# Reading an antibody's grip on a cupin-domain protein

## The opening pose

Our target is a cupin domain-containing protein from Pseudomonadota, and the sequence shown may be one domain of it. The binder is an antibody variable fragment, with a heavy chain (HC) and a light chain (LC), each numbered sequentially from its first residue. Structures and verdicts alike are computed here; nobody has measured an affinity.

Target sequence: MSTSKPKIACSHLADSQWERKGLRGFLEYRDLGVVEATEGRFGANVGRAFQAFKPGADAPMHYHTVGFHLTYVLKGWSRSYYEGLGEVVLRAGDCLTYEGEIPQAHLEYSEDFEVLQVTMPADFPTVPIDRK

Starting design, HC then LC: VH: DVQLQESGPSLVKPSQTLSLTCSVTGDSIIFRNWSWIRKFPGNRLEYMGYVFTSKRKYYNPSLKSRISITRDTSKNQYYLDLNSVTTEDTATYYCANINLSYWGQGTLVTVSA VL: DIVLTQSPATLSVTPGNSVSLSCRASQSIGEKLHWYQQKSHESPRLLIKYADTLVSGIPSRFSGSGSGTDFTLSINSVETEDFGMYFCQQSQLVPYTFGGGTKLEIK

Predicted structure:
Amino acid sequence: MSTSKPKIACSHLADSQWERKGLRGFLEYRDLGVVEATEGRFGANVGRAFQAFKPGADAPMHYHTVGFHLTYVLKGWSRSYYEGLGEVVLRAGDCLTYEGEIPQAHLEYSEDFEVLQVTMPADFPTVPIDRK
Amino acid sequence: DVQLQESGPSLVKPSQTLSLTCSVTGDSIIFRNWSWIRKFPGNRLEYMGYVFTSKRKYYNPSLKSRISITRDTSKNQYYLDLNSVTTEDTATYYCANINLSYWGQGTLVTVSA
Amino acid sequence: DIVLTQSPATLSVTPGNSVSLSCRASQSIGEKLHWYQQKSHESPRLLIKYADTLVSGIPSRFSGSGSGTDFTLSINSVETEDFGMYFCQQSQLVPYTFGGGTKLEIK
């Protein structure tokens, strides 16, 4: 049994730092303390665009080895493809959630795009899919 | 503190199956991806694959017809099976987490007649 | 597969001097490049993650830089405990791949 105290993480926006290291190179990320508080069982962050992203039809297909992935759009919009759903536009207030390894591609994000992401586990690999 | 430890035979004959166990302490294996890596003589490292669940795993294409990675959550262990080994499979085998920040001590497996 | 090319293969240094080790990727990997130290008969030890982020517990004389395809590990004022093998590793895509290594040895 672990002897460490249960952890509580509280992240205030006004004190937050934004890092350009994370899942996607066109987003910068605000850590929410979830990874540390859960010892990596869950991940969560807020991503926001710092440069234009519009690969469109050239967007690479991929999947992530996760048990759970949630995307909740806070500002702007995203245009993505998910196998089983097709092309979808998510706008502020919209949420997309999936379990497992769902083939996807990210086609375009607005310049003000901002998103909450939650995963289980926090650390997961990304697997490329050959173009069909 | 997360710790990983490899165990298994140090000598395997050609054409046999190499079977190794990774024992994990200080964390549950259920909620993470877990890796196998090997280091050949001459310092070449090869990522072999990972397991998350029985259905969610990855095998390096260079090994995919020969490799199996499985787990036993009740023992907090995961396993490597490499079939039909040759002397070219002689290497030090490591288990590690997915971001490769925690490594086992490694176990040298020699494949010879 | 993404090929990582490390240079030089061997680097001899007098303790107290500074060195830089190079890793070049065959395609862009963003910042998803990590550096490891491996001493004889030990497992690899993560030093730098995501190109430039020093891992907790690693001495501050180690630093990393680069993005895209060209990456550098720097060691300011090398100490005798620093000799050994250094590997880079990319996590942009599976299979993860490693460089061929740079051997750092005491002059």
């Amino acid at each position: 049994m672990s002897t460490s105290k249960p952890k509580i993480a509280c992240s205030h926006l006004a004190d937050s730092q934004w890092e350009r290291k994370g899942l996607r190179g066109f987003l910068e990320y605000r850590d929410l303390g979830v990874v540390e508080a859960t010892e990596g069982r869950f991940g969560a962050n807020v991503g926001r665009a710092f440069q234009a992203f519009k690969p469109g039809a050239d967007a690479p297909m991929h999947y992530h080895t996760v048990g759970f992935h949630l995307t909740y759009v806070l500002k702007g919009w995203s245009r993505s493809y998910y196998e089983g759903l097709g092309e979808v536009v998510l706008r502020a207030g919209d949420c997309l959630t999936y379990e497992g390894e769902i083939p996807q591609a990210h086609l375009e994000y607005s310049e003000d795009f901002e998103v909450l992401q939650v995963t289980m586990p926090a650390d997961f690999p990304t697997v490329p899919i050959d173009r069909k | 503190d997360v710790q990983l430890q490899e165990s298994g035979p140090s000598l395997v004959k050609p054409s046999q199956t190499l079977s190794l166990t990774c024992s994990v302490t200080g964390d549950s294996i259920i909620f993470r991806n877990w890796s196998w890596i090997r280091k050949f003589p001459g310092n070449r490292l090869e990522y072999m694959g990972y397991v998350f669940t029985s259905k969610r795993k990855y095998y390096n294409p260079s090994l995919k017809s020969r490799i199996s990675i499985t787990r036993d959550t009740s023992k907090n262990q995961y396993y490597l099976d490499l079939n039909s080994v040759t002397t070219e499979d002689t290497a030090t085998y490591y288990c590690a987490n997915i971001n490769l920040s925690y490594w086992g001590q490694g176990t040298l497996v020699t494949v010879s007649a | 597969d993404i090929v990582l090319t490390q240079s030089p293969a061997t680097l001899s240094v007098t303790p107290g001097n500074s060195v830089s080790l190079s890793c070049r990727a065959s395609q862009s990997i963003g910042e998803k490049l990590h550096w490891y130290q491996q001493k004889s008969h030990e497992s690899p030890r993560l030093l730098i993650k995501y190109a430039d982020t020093l891992v907790s517990g690693i001495p501050s004389r180690f630093s990393g830089s680069g993005s895209g395809t060209d990456f550098t590990l720097s060691i300011n004022s090398v100490e005798t405990e620093d000799f050994g093998m250094y590997f880079c590793q990319q996590s942009q895509l599976v299979p993860y791949t490693f460089g061929g290594g740079t051997k750092l040895e005491i002059k």

Look first at how the starting design is modelled to sit. In the first HC loop, Phe31 packs against target Met120, Arg32 hydrogen-bonds to the backbone of Glu39, and Asn33 does the same at Thr65. In the second, Tyr50 and Phe52 cover Thr65 and its neighbours, while Arg56 reaches the backbone of Val66. In the third, Ile98 rests on Asp123 and Pro125. The light chain holds target Lys21 and Leu23 at one end and Val127 and Pro128 at the other. This design is our first incumbent.

## Across the heavy-chain loops and the light-chain edge

The first candidate carries four changes: HC arginine 56 to lysine, HC isoleucine 98 to proline, LC aspartate 52 to serine and LC leucine 93 to aspartate. Applied to this binder, the set is predicted to be strongly detrimental to binding, so the incumbent stays. The model no longer places the partners with confidence, and new contacts can't be read. At stake are Arg56's hold on Val66, Ile98's packing, LC Asp52's salt bridge with target Lys21, and LC Leu93's packing on Pro128. One plausible contributor is the acid at LC 93, since a charged group is a poor partner for proline.

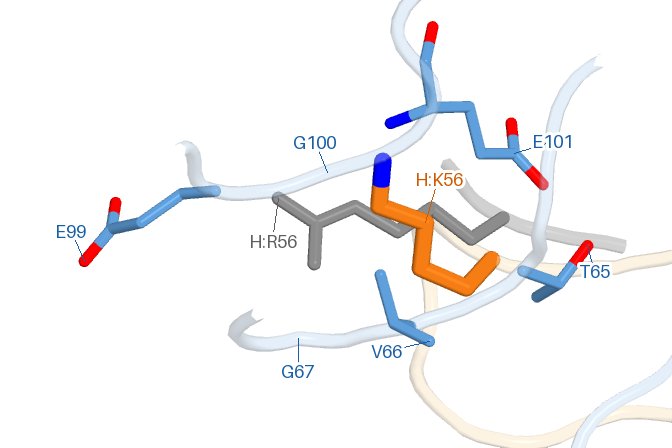
HC arginine 56 to lysine laid onto the earlier design's pose, old side chain gray, new one orange, with target Thr65, Val66, Gly67, Glu99, Gly100 and Glu101 in blue. Here and below, any dashes link polar atoms that lie close in one sampled model; only those that persist from model to model count as bonds in the text.

Next come HC arginine 32 to lysine, HC tyrosine 50 to leucine and LC aspartate 52 to glutamate. In simulations of the complex, this candidate binds far less favorably than the incumbent, which stays. Again the pose is uncertain. Two of the changes preserve charge; the third does not preserve chemistry. HC Tyr50 hydrogen-bonds to target Thr65 and packs on Thr65 and Pro125, and leucine has no hydroxyl to keep that bond. That may matter, though the trio can't be separated.

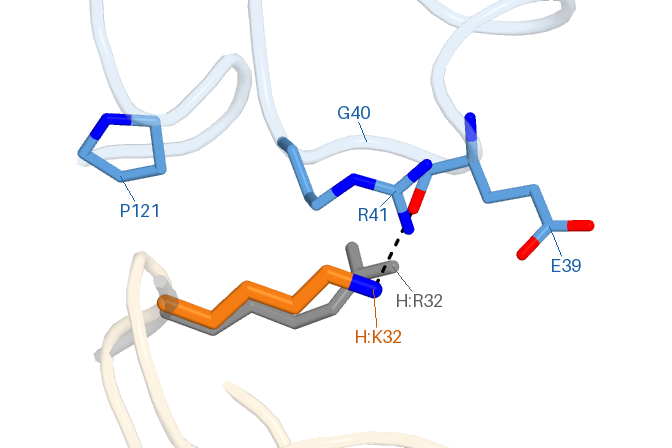
HC arginine 32 to lysine, near target Glu39, Gly40, Arg41 and Pro121.

The next candidate pairs HC isoleucine 98 to asparagine with LC glutamate 31 to tyrosine. Its predicted binding trails the incumbent's by a wide margin, and nothing is carried forward. Ile98, in the third HC loop, packs on target Asp123 and Pro125; LC Glu31 only grazes Arg20. With the pose lost, a reasonable suspicion is that asparagine's polar amide replaces greasy contact against Pro125 poorly.

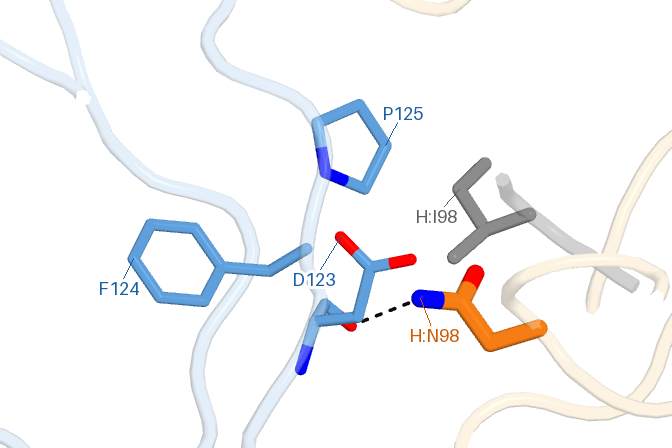
HC isoleucine 98 to asparagine, near target Asp123, Phe124 and Pro125.

Now HC tyrosine 50 to leucine returns, this time with LC tyrosine 96 to phenylalanine. Applied to this binder, the pair is predicted to be strongly detrimental, and the incumbent holds. LC Tyr96 has only a light touch on target Pro125, and phenylalanine keeps its ring. HC Tyr50 has more to lose: its bond to Thr65 and its packing there and on Pro125. Suspicion of leucine 50 grows, but it has yet to be tried alone.

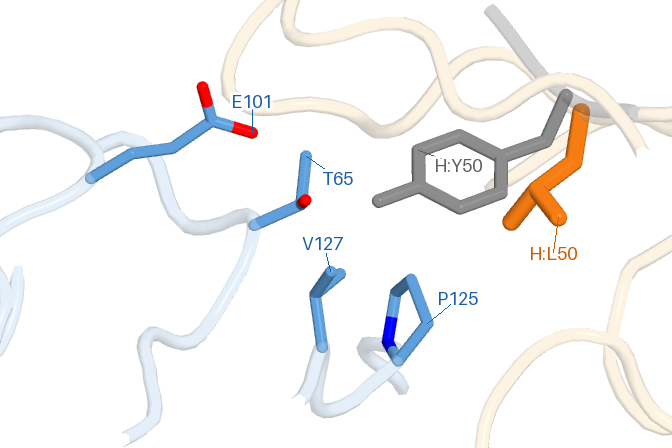
HC tyrosine 50 to leucine laid onto the earlier design's pose, near target Thr65, Glu101, Pro125 and Val127.

## Heavy-chain position 33 and its surroundings

This candidate combines HC asparagine 33 to histidine, HC phenylalanine 52 to tyrosine and LC lysine 32 to isoleucine. In simulations it binds far less favorably than the incumbent, which remains. Asn33 bonds to the backbone of target Thr65, Phe52 packs across Thr65, Val66, Gly67 and Pro121, and LC Lys32 bonds to the backbone of Leu23. The new pose is unreliable. Isoleucine's side chain cannot hydrogen-bond, so the Leu23 anchor is one likely casualty.

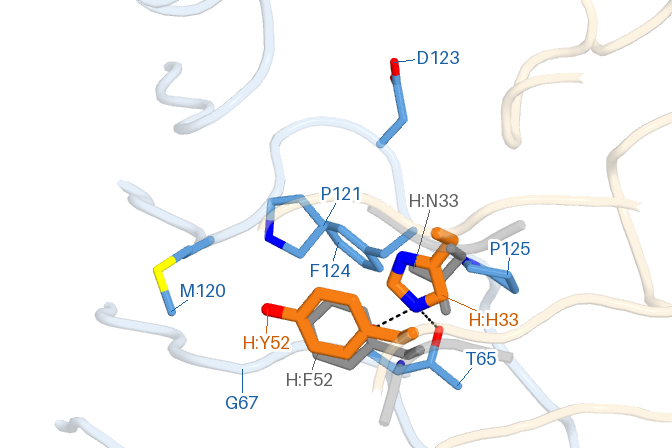
HC asparagine 33 to histidine and phenylalanine 52 to tyrosine, near target Thr65, Gly67, Met120, Pro121, Asp123, Phe124 and Pro125.

Four changes follow: HC asparagine 33 to aspartate, HC tyrosine 50 to arginine, LC valine 94 to glycine and LC tyrosine 96 to leucine. Predicted binding falls far behind the incumbent's, and all four are dropped. The old contacts span target Thr65, Pro125 and, under LC Val94, Val127; no trustworthy pose replaces them. Arginine 50 perhaps hurts by putting a charge where an aromatic ring covered Pro125, but the other three changes are equally open to blame.

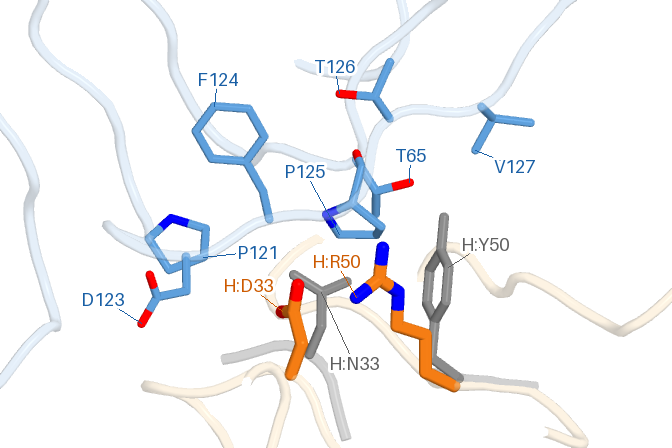
HC tyrosine 50 to arginine and asparagine 33 to aspartate laid onto the earlier design's pose, near target Thr65, Pro121, Asp123, Phe124, Pro125, Thr126 and Val127.

## The light-chain rim and the heavy-chain third loop

Here we have HC asparagine 99 to serine, LC glycine 30 to asparagine and LC glutamate 31 to methionine. Applied to this binder, the trio is predicted to be beneficial, and all three changes enter the new incumbent. HC Asn99 gives up a hydrogen bond to target Asp123, and Ser99 merely brushes it. On the light chain, Asn30 gains a slight touch on Gly25, and Met31 packs on Lys21 where Glu31 had only grazed Arg20. That added packing may outweigh the lost bond, though the trio shares the credit.

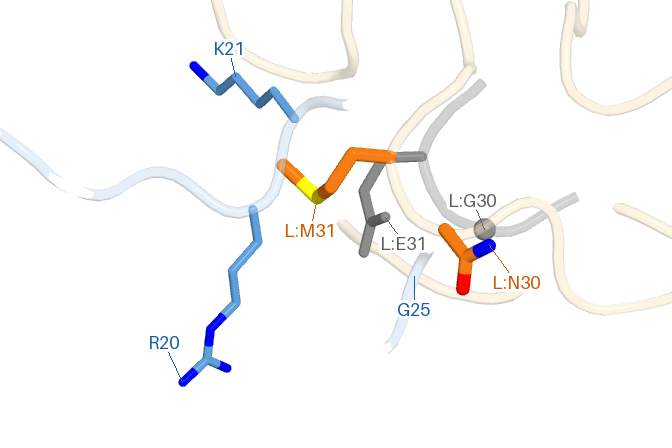
LC glutamate 31 to methionine and glycine 30 to asparagine, near target Arg20, Lys21 and Gly25.

Against this incumbent we set LC leucine 93 to glutamate with LC tyrosine 96 to methionine. In simulations, the candidate binds far less favorably, and the incumbent stays. Leu93 now packs on target Thr126 and Pro128, while Tyr96 lightly meets Phe124 and Pro125; the variant's own pose is too uncertain to compare. Glutamate, like the aspartate tried earlier, brings negative charge to a spot where packing does the work, which may be part of the trouble.

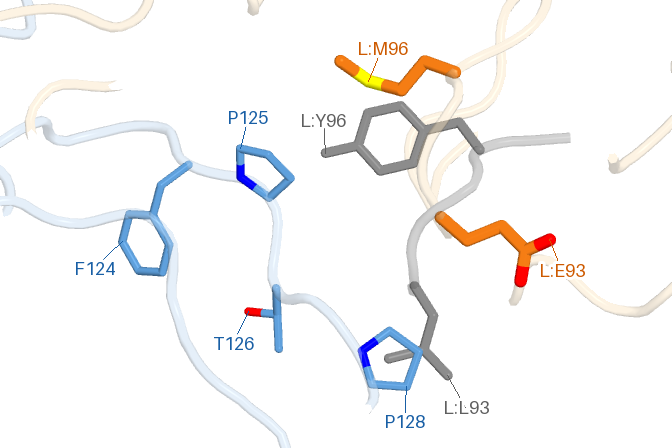
LC leucine 93 to glutamate and tyrosine 96 to methionine, near target Phe124, Pro125, Thr126 and Pro128.

The next candidate holds HC tyrosine 58 to arginine, HC serine 99 to lysine, LC asparagine 30 to phenylalanine and LC leucine 93 to tyrosine. Its predicted binding trails the incumbent's badly, so none is kept. Apart from LC Leu93, these residues make only light contacts: Tyr58 with target Val127, Ser99 with Asp123, LC Asn30 with Gly25. Arginine may suit apolar Val127 less well than tyrosine does, but such slight contacts hardly explain so large a fall.

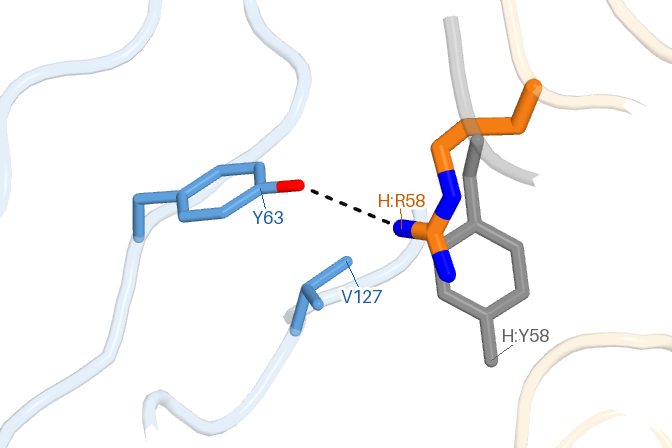
HC tyrosine 58 to arginine, near target Tyr63 and Val127.

## The heavy-chain first loop

We return to HC arginine 32 to lysine, now with HC isoleucine 30 to leucine. Applied to this binder, the pair is predicted to be beneficial, and both changes join the incumbent. Residue 30 has no steady target contact before or after. Arg32 bonds to the backbones of target Glu39 and Gly40; Lys32 keeps the Glu39 bond and packs on Gly40 and Arg41. Lysine preserves the positive charge, which probably explains why it is tolerated, but the contacts don't show why the pair improves matters.

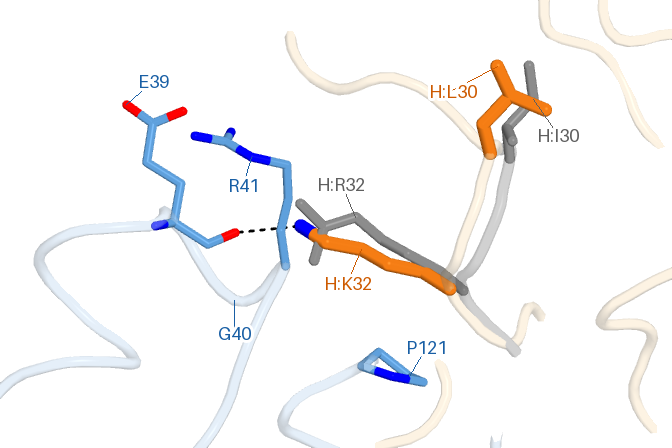
HC arginine 32 to lysine and isoleucine 30 to leucine, near target Glu39, Gly40, Arg41 and Pro121.

Now four at once: HC asparagine 33 to tryptophan, HC phenylalanine 52 to leucine, HC serine 99 to glycine and LC lysine 32 to threonine. In simulations this candidate binds far less favorably than the incumbent, which is unchanged. It puts at risk Asn33's bond to the Thr65 backbone, Phe52's broad packing and LC Lys32's bond to the Leu23 backbone, and no reliable pose shows what survives. Tryptophan is far bulkier than asparagine, so crowding at 33 is one possible cause.

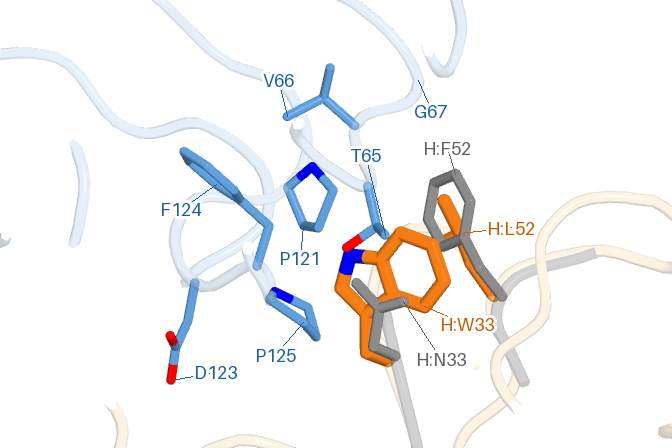
HC asparagine 33 to tryptophan and phenylalanine 52 to leucine, near target Thr65, Val66, Gly67, Pro121, Asp123, Phe124 and Pro125.

Position 33 comes up again, as HC asparagine 33 to isoleucine, with LC isoleucine 29 to valine, LC glutamine 92 to leucine and LC leucine 93 to tyrosine. Predicted binding surpasses the incumbent's, and all four changes are carried forward. Asn33's bond to Thr65 and packing on Pro125 give way to Ile33 packing on target Thr65, Pro121 and Phe124. LC Tyr93 still packs on Thr126 and Pro128, residue 92 still only brushes Thr126, and residue 29 touches nothing steadily. An apolar side chain plausibly suits Pro121 and Phe124, though the gain belongs to the set.

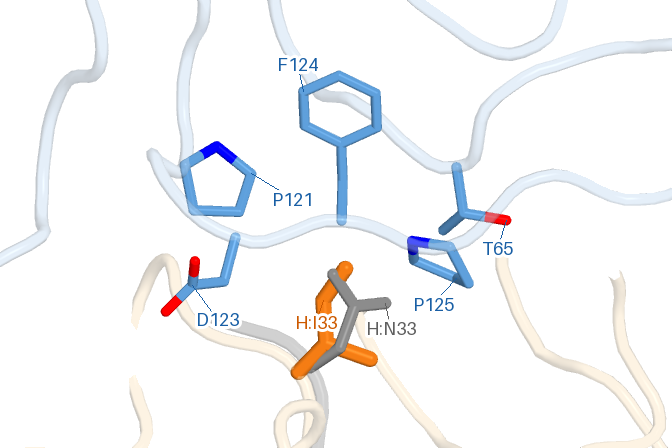
HC asparagine 33 to isoleucine, near target Thr65, Pro121, Asp123, Phe124 and Pro125.

## The heavy-chain second loop and its neighbours

The pair here is HC tyrosine 50 to tryptophan and HC tyrosine 58 to glutamine. Applied to this binder, it is predicted to be strongly detrimental, and the incumbent stays. This time the contacts can be read. Trp50 keeps Pro125 but loses Thr65, bond and packing both; Gln58 loses Val127. Farther off, HC Arg56 drops its bond to the Val66 backbone, and LC Val94 its backbone bond with Thr126. HC Ser99 gains a bond to Asp123, evidently not enough. Tryptophan has the ring but no hydroxyl, which may be why Thr65 is lost.

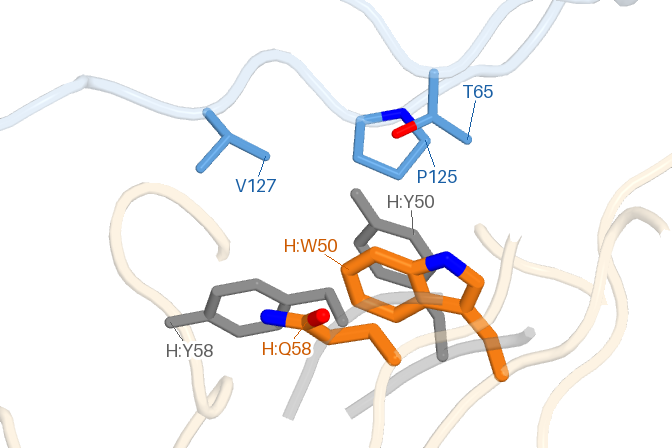
HC tyrosine 50 to tryptophan and tyrosine 58 to glutamine, near target Thr65, Pro125 and Val127.

Next are HC phenylalanine 52 to tyrosine, HC arginine 56 to serine and LC aspartate 52 to tryptophan. In simulations this candidate binds about as favorably as the incumbent, which is retained. Tyr52 leaves Met120 but holds Thr65, Val66, Gly67 and Pro121, and adds a bond to the Gly67 backbone. Ser56 loses the Val66 bond, and LC Trp52 loses the salt bridge with target Lys21. Tyrosine's hydroxyl may be compensating for those losses.

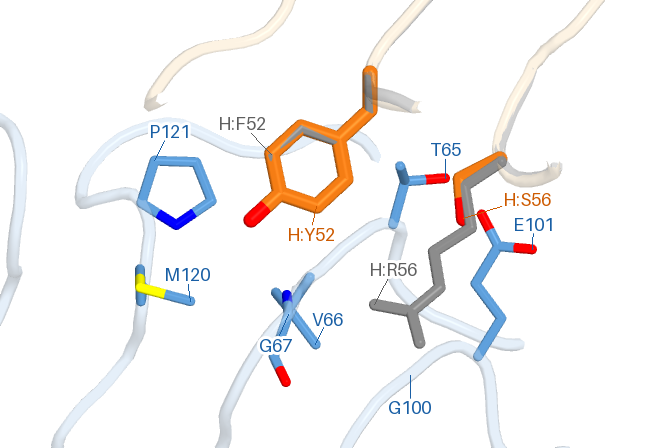
HC phenylalanine 52 to tyrosine and arginine 56 to serine, near target Thr65, Val66, Gly67, Gly100, Glu101, Met120 and Pro121.

Then HC phenylalanine 52 to leucine, LC lysine 32 to glycine, LC aspartate 52 to glutamate and LC tyrosine 96 to arginine. Predicted binding trails the incumbent's by a large margin, and none is kept. Leu52 loses target Gly67 and Met120, LC Gly32 barely meets Leu23, and LC Glu52 makes no salt bridge. LC Tyr50 also lets go of Lys21. The missing salt bridge alone is a weak explanation, since the previous candidate lost it too; the smaller, ringless leucine is a likelier contributor.

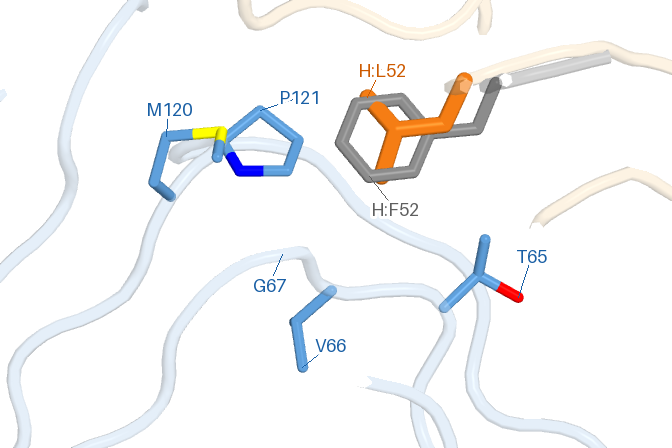
HC phenylalanine 52 to leucine, near target Thr65, Val66, Gly67, Met120 and Pro121.

One more set: HC phenylalanine 31 to leucine, HC lysine 32 to tryptophan and HC tyrosine 50 to threonine. Applied to this binder, it is predicted to be strongly detrimental, and the incumbent stands. Phe31 packs on target Met120, Lys32 bonds to the Glu39 backbone, and Tyr50 serves Thr65 and Pro125; the variant's pose is not dependable. Threonine retains a hydroxyl but is much smaller than tyrosine, so it probably cannot cover the same ground.

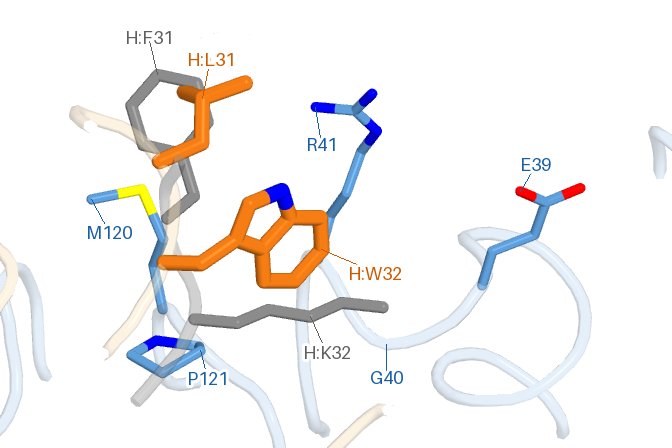
HC lysine 32 to tryptophan and phenylalanine 31 to leucine, near target Glu39, Gly40, Arg41, Met120 and Pro121.

## The design that stands

The overall best is the incumbent formed when HC Ile33 came in. It carries HC Leu30, Lys32, Ile33 and Ser99, and LC Val29, Asn30, Met31, Leu92 and Tyr93. It is predicted to bind far better than the starting design.

Final design, HC then LC: VH: DVQLQESGPSLVKPSQTLSLTCSVTGDSILFKIWSWIRKFPGNRLEYMGYVFTSKRKYYNPSLKSRISITRDTSKNQYYLDLNSVTTEDTATYYCANISLSYWGQGTLVTVSA VL: DIVLTQSPATLSVTPGNSVSLSCRASQSVNMKLHWYQQKSHESPRLLIKYADTLVSGIPSRFSGSGSGTDFTLSINSVETEDFGMYFCQQSLYVPYTFGGGTKLEIK

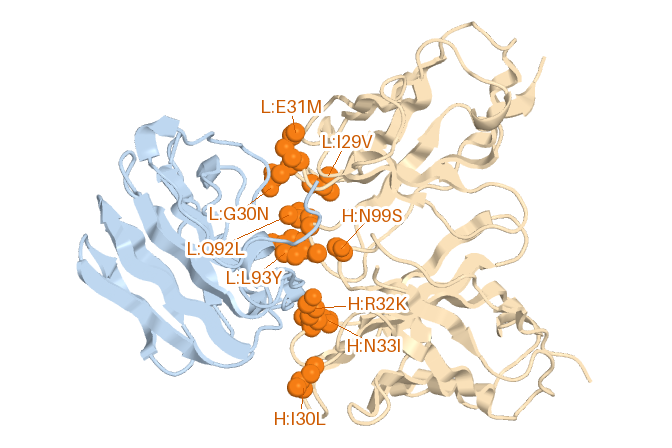
The whole final complex, target pale blue and binder pale orange, with side chains that differ from the start as orange spheres.

## What this target wants from a binder

The predictions favor an aromatic, largely apolar centre on the heavy chain. Tyrosine at HC 50 looks hardest to replace: leucine, arginine, tryptophan and threonine all appear in failing sets, though never alone. HC 52 favors a large aromatic; phenylalanine serves, tyrosine held level once and failed once in other company, and leucine failed twice. At HC 33, isoleucine is favored over histidine, aspartate or tryptophan. Phenylalanine at 31, tyrosine at 58 and isoleucine at 98 are best kept, on thinner evidence.

Around that centre, a positive side chain at HC 32 suits the Glu39 backbone, and lysine does it well. HC Arg56 seems less essential, since serine was tolerated there.

On the light chain, the predictions favor lysine at 32 for the Leu23 backbone, methionine at 31 against target Lys21, and tyrosine or leucine at 93 over Thr126 and Pro128. Avoid acids at 93. Keep Tyr96, whose every replacement sat in a failing set, even though its light contacts don't explain why. The LC Asp52 salt bridge looks dispensable, at least when HC Tyr52 is present. Because nearly every lesson comes from changes made together, single changes at these positions would be the most informative next test.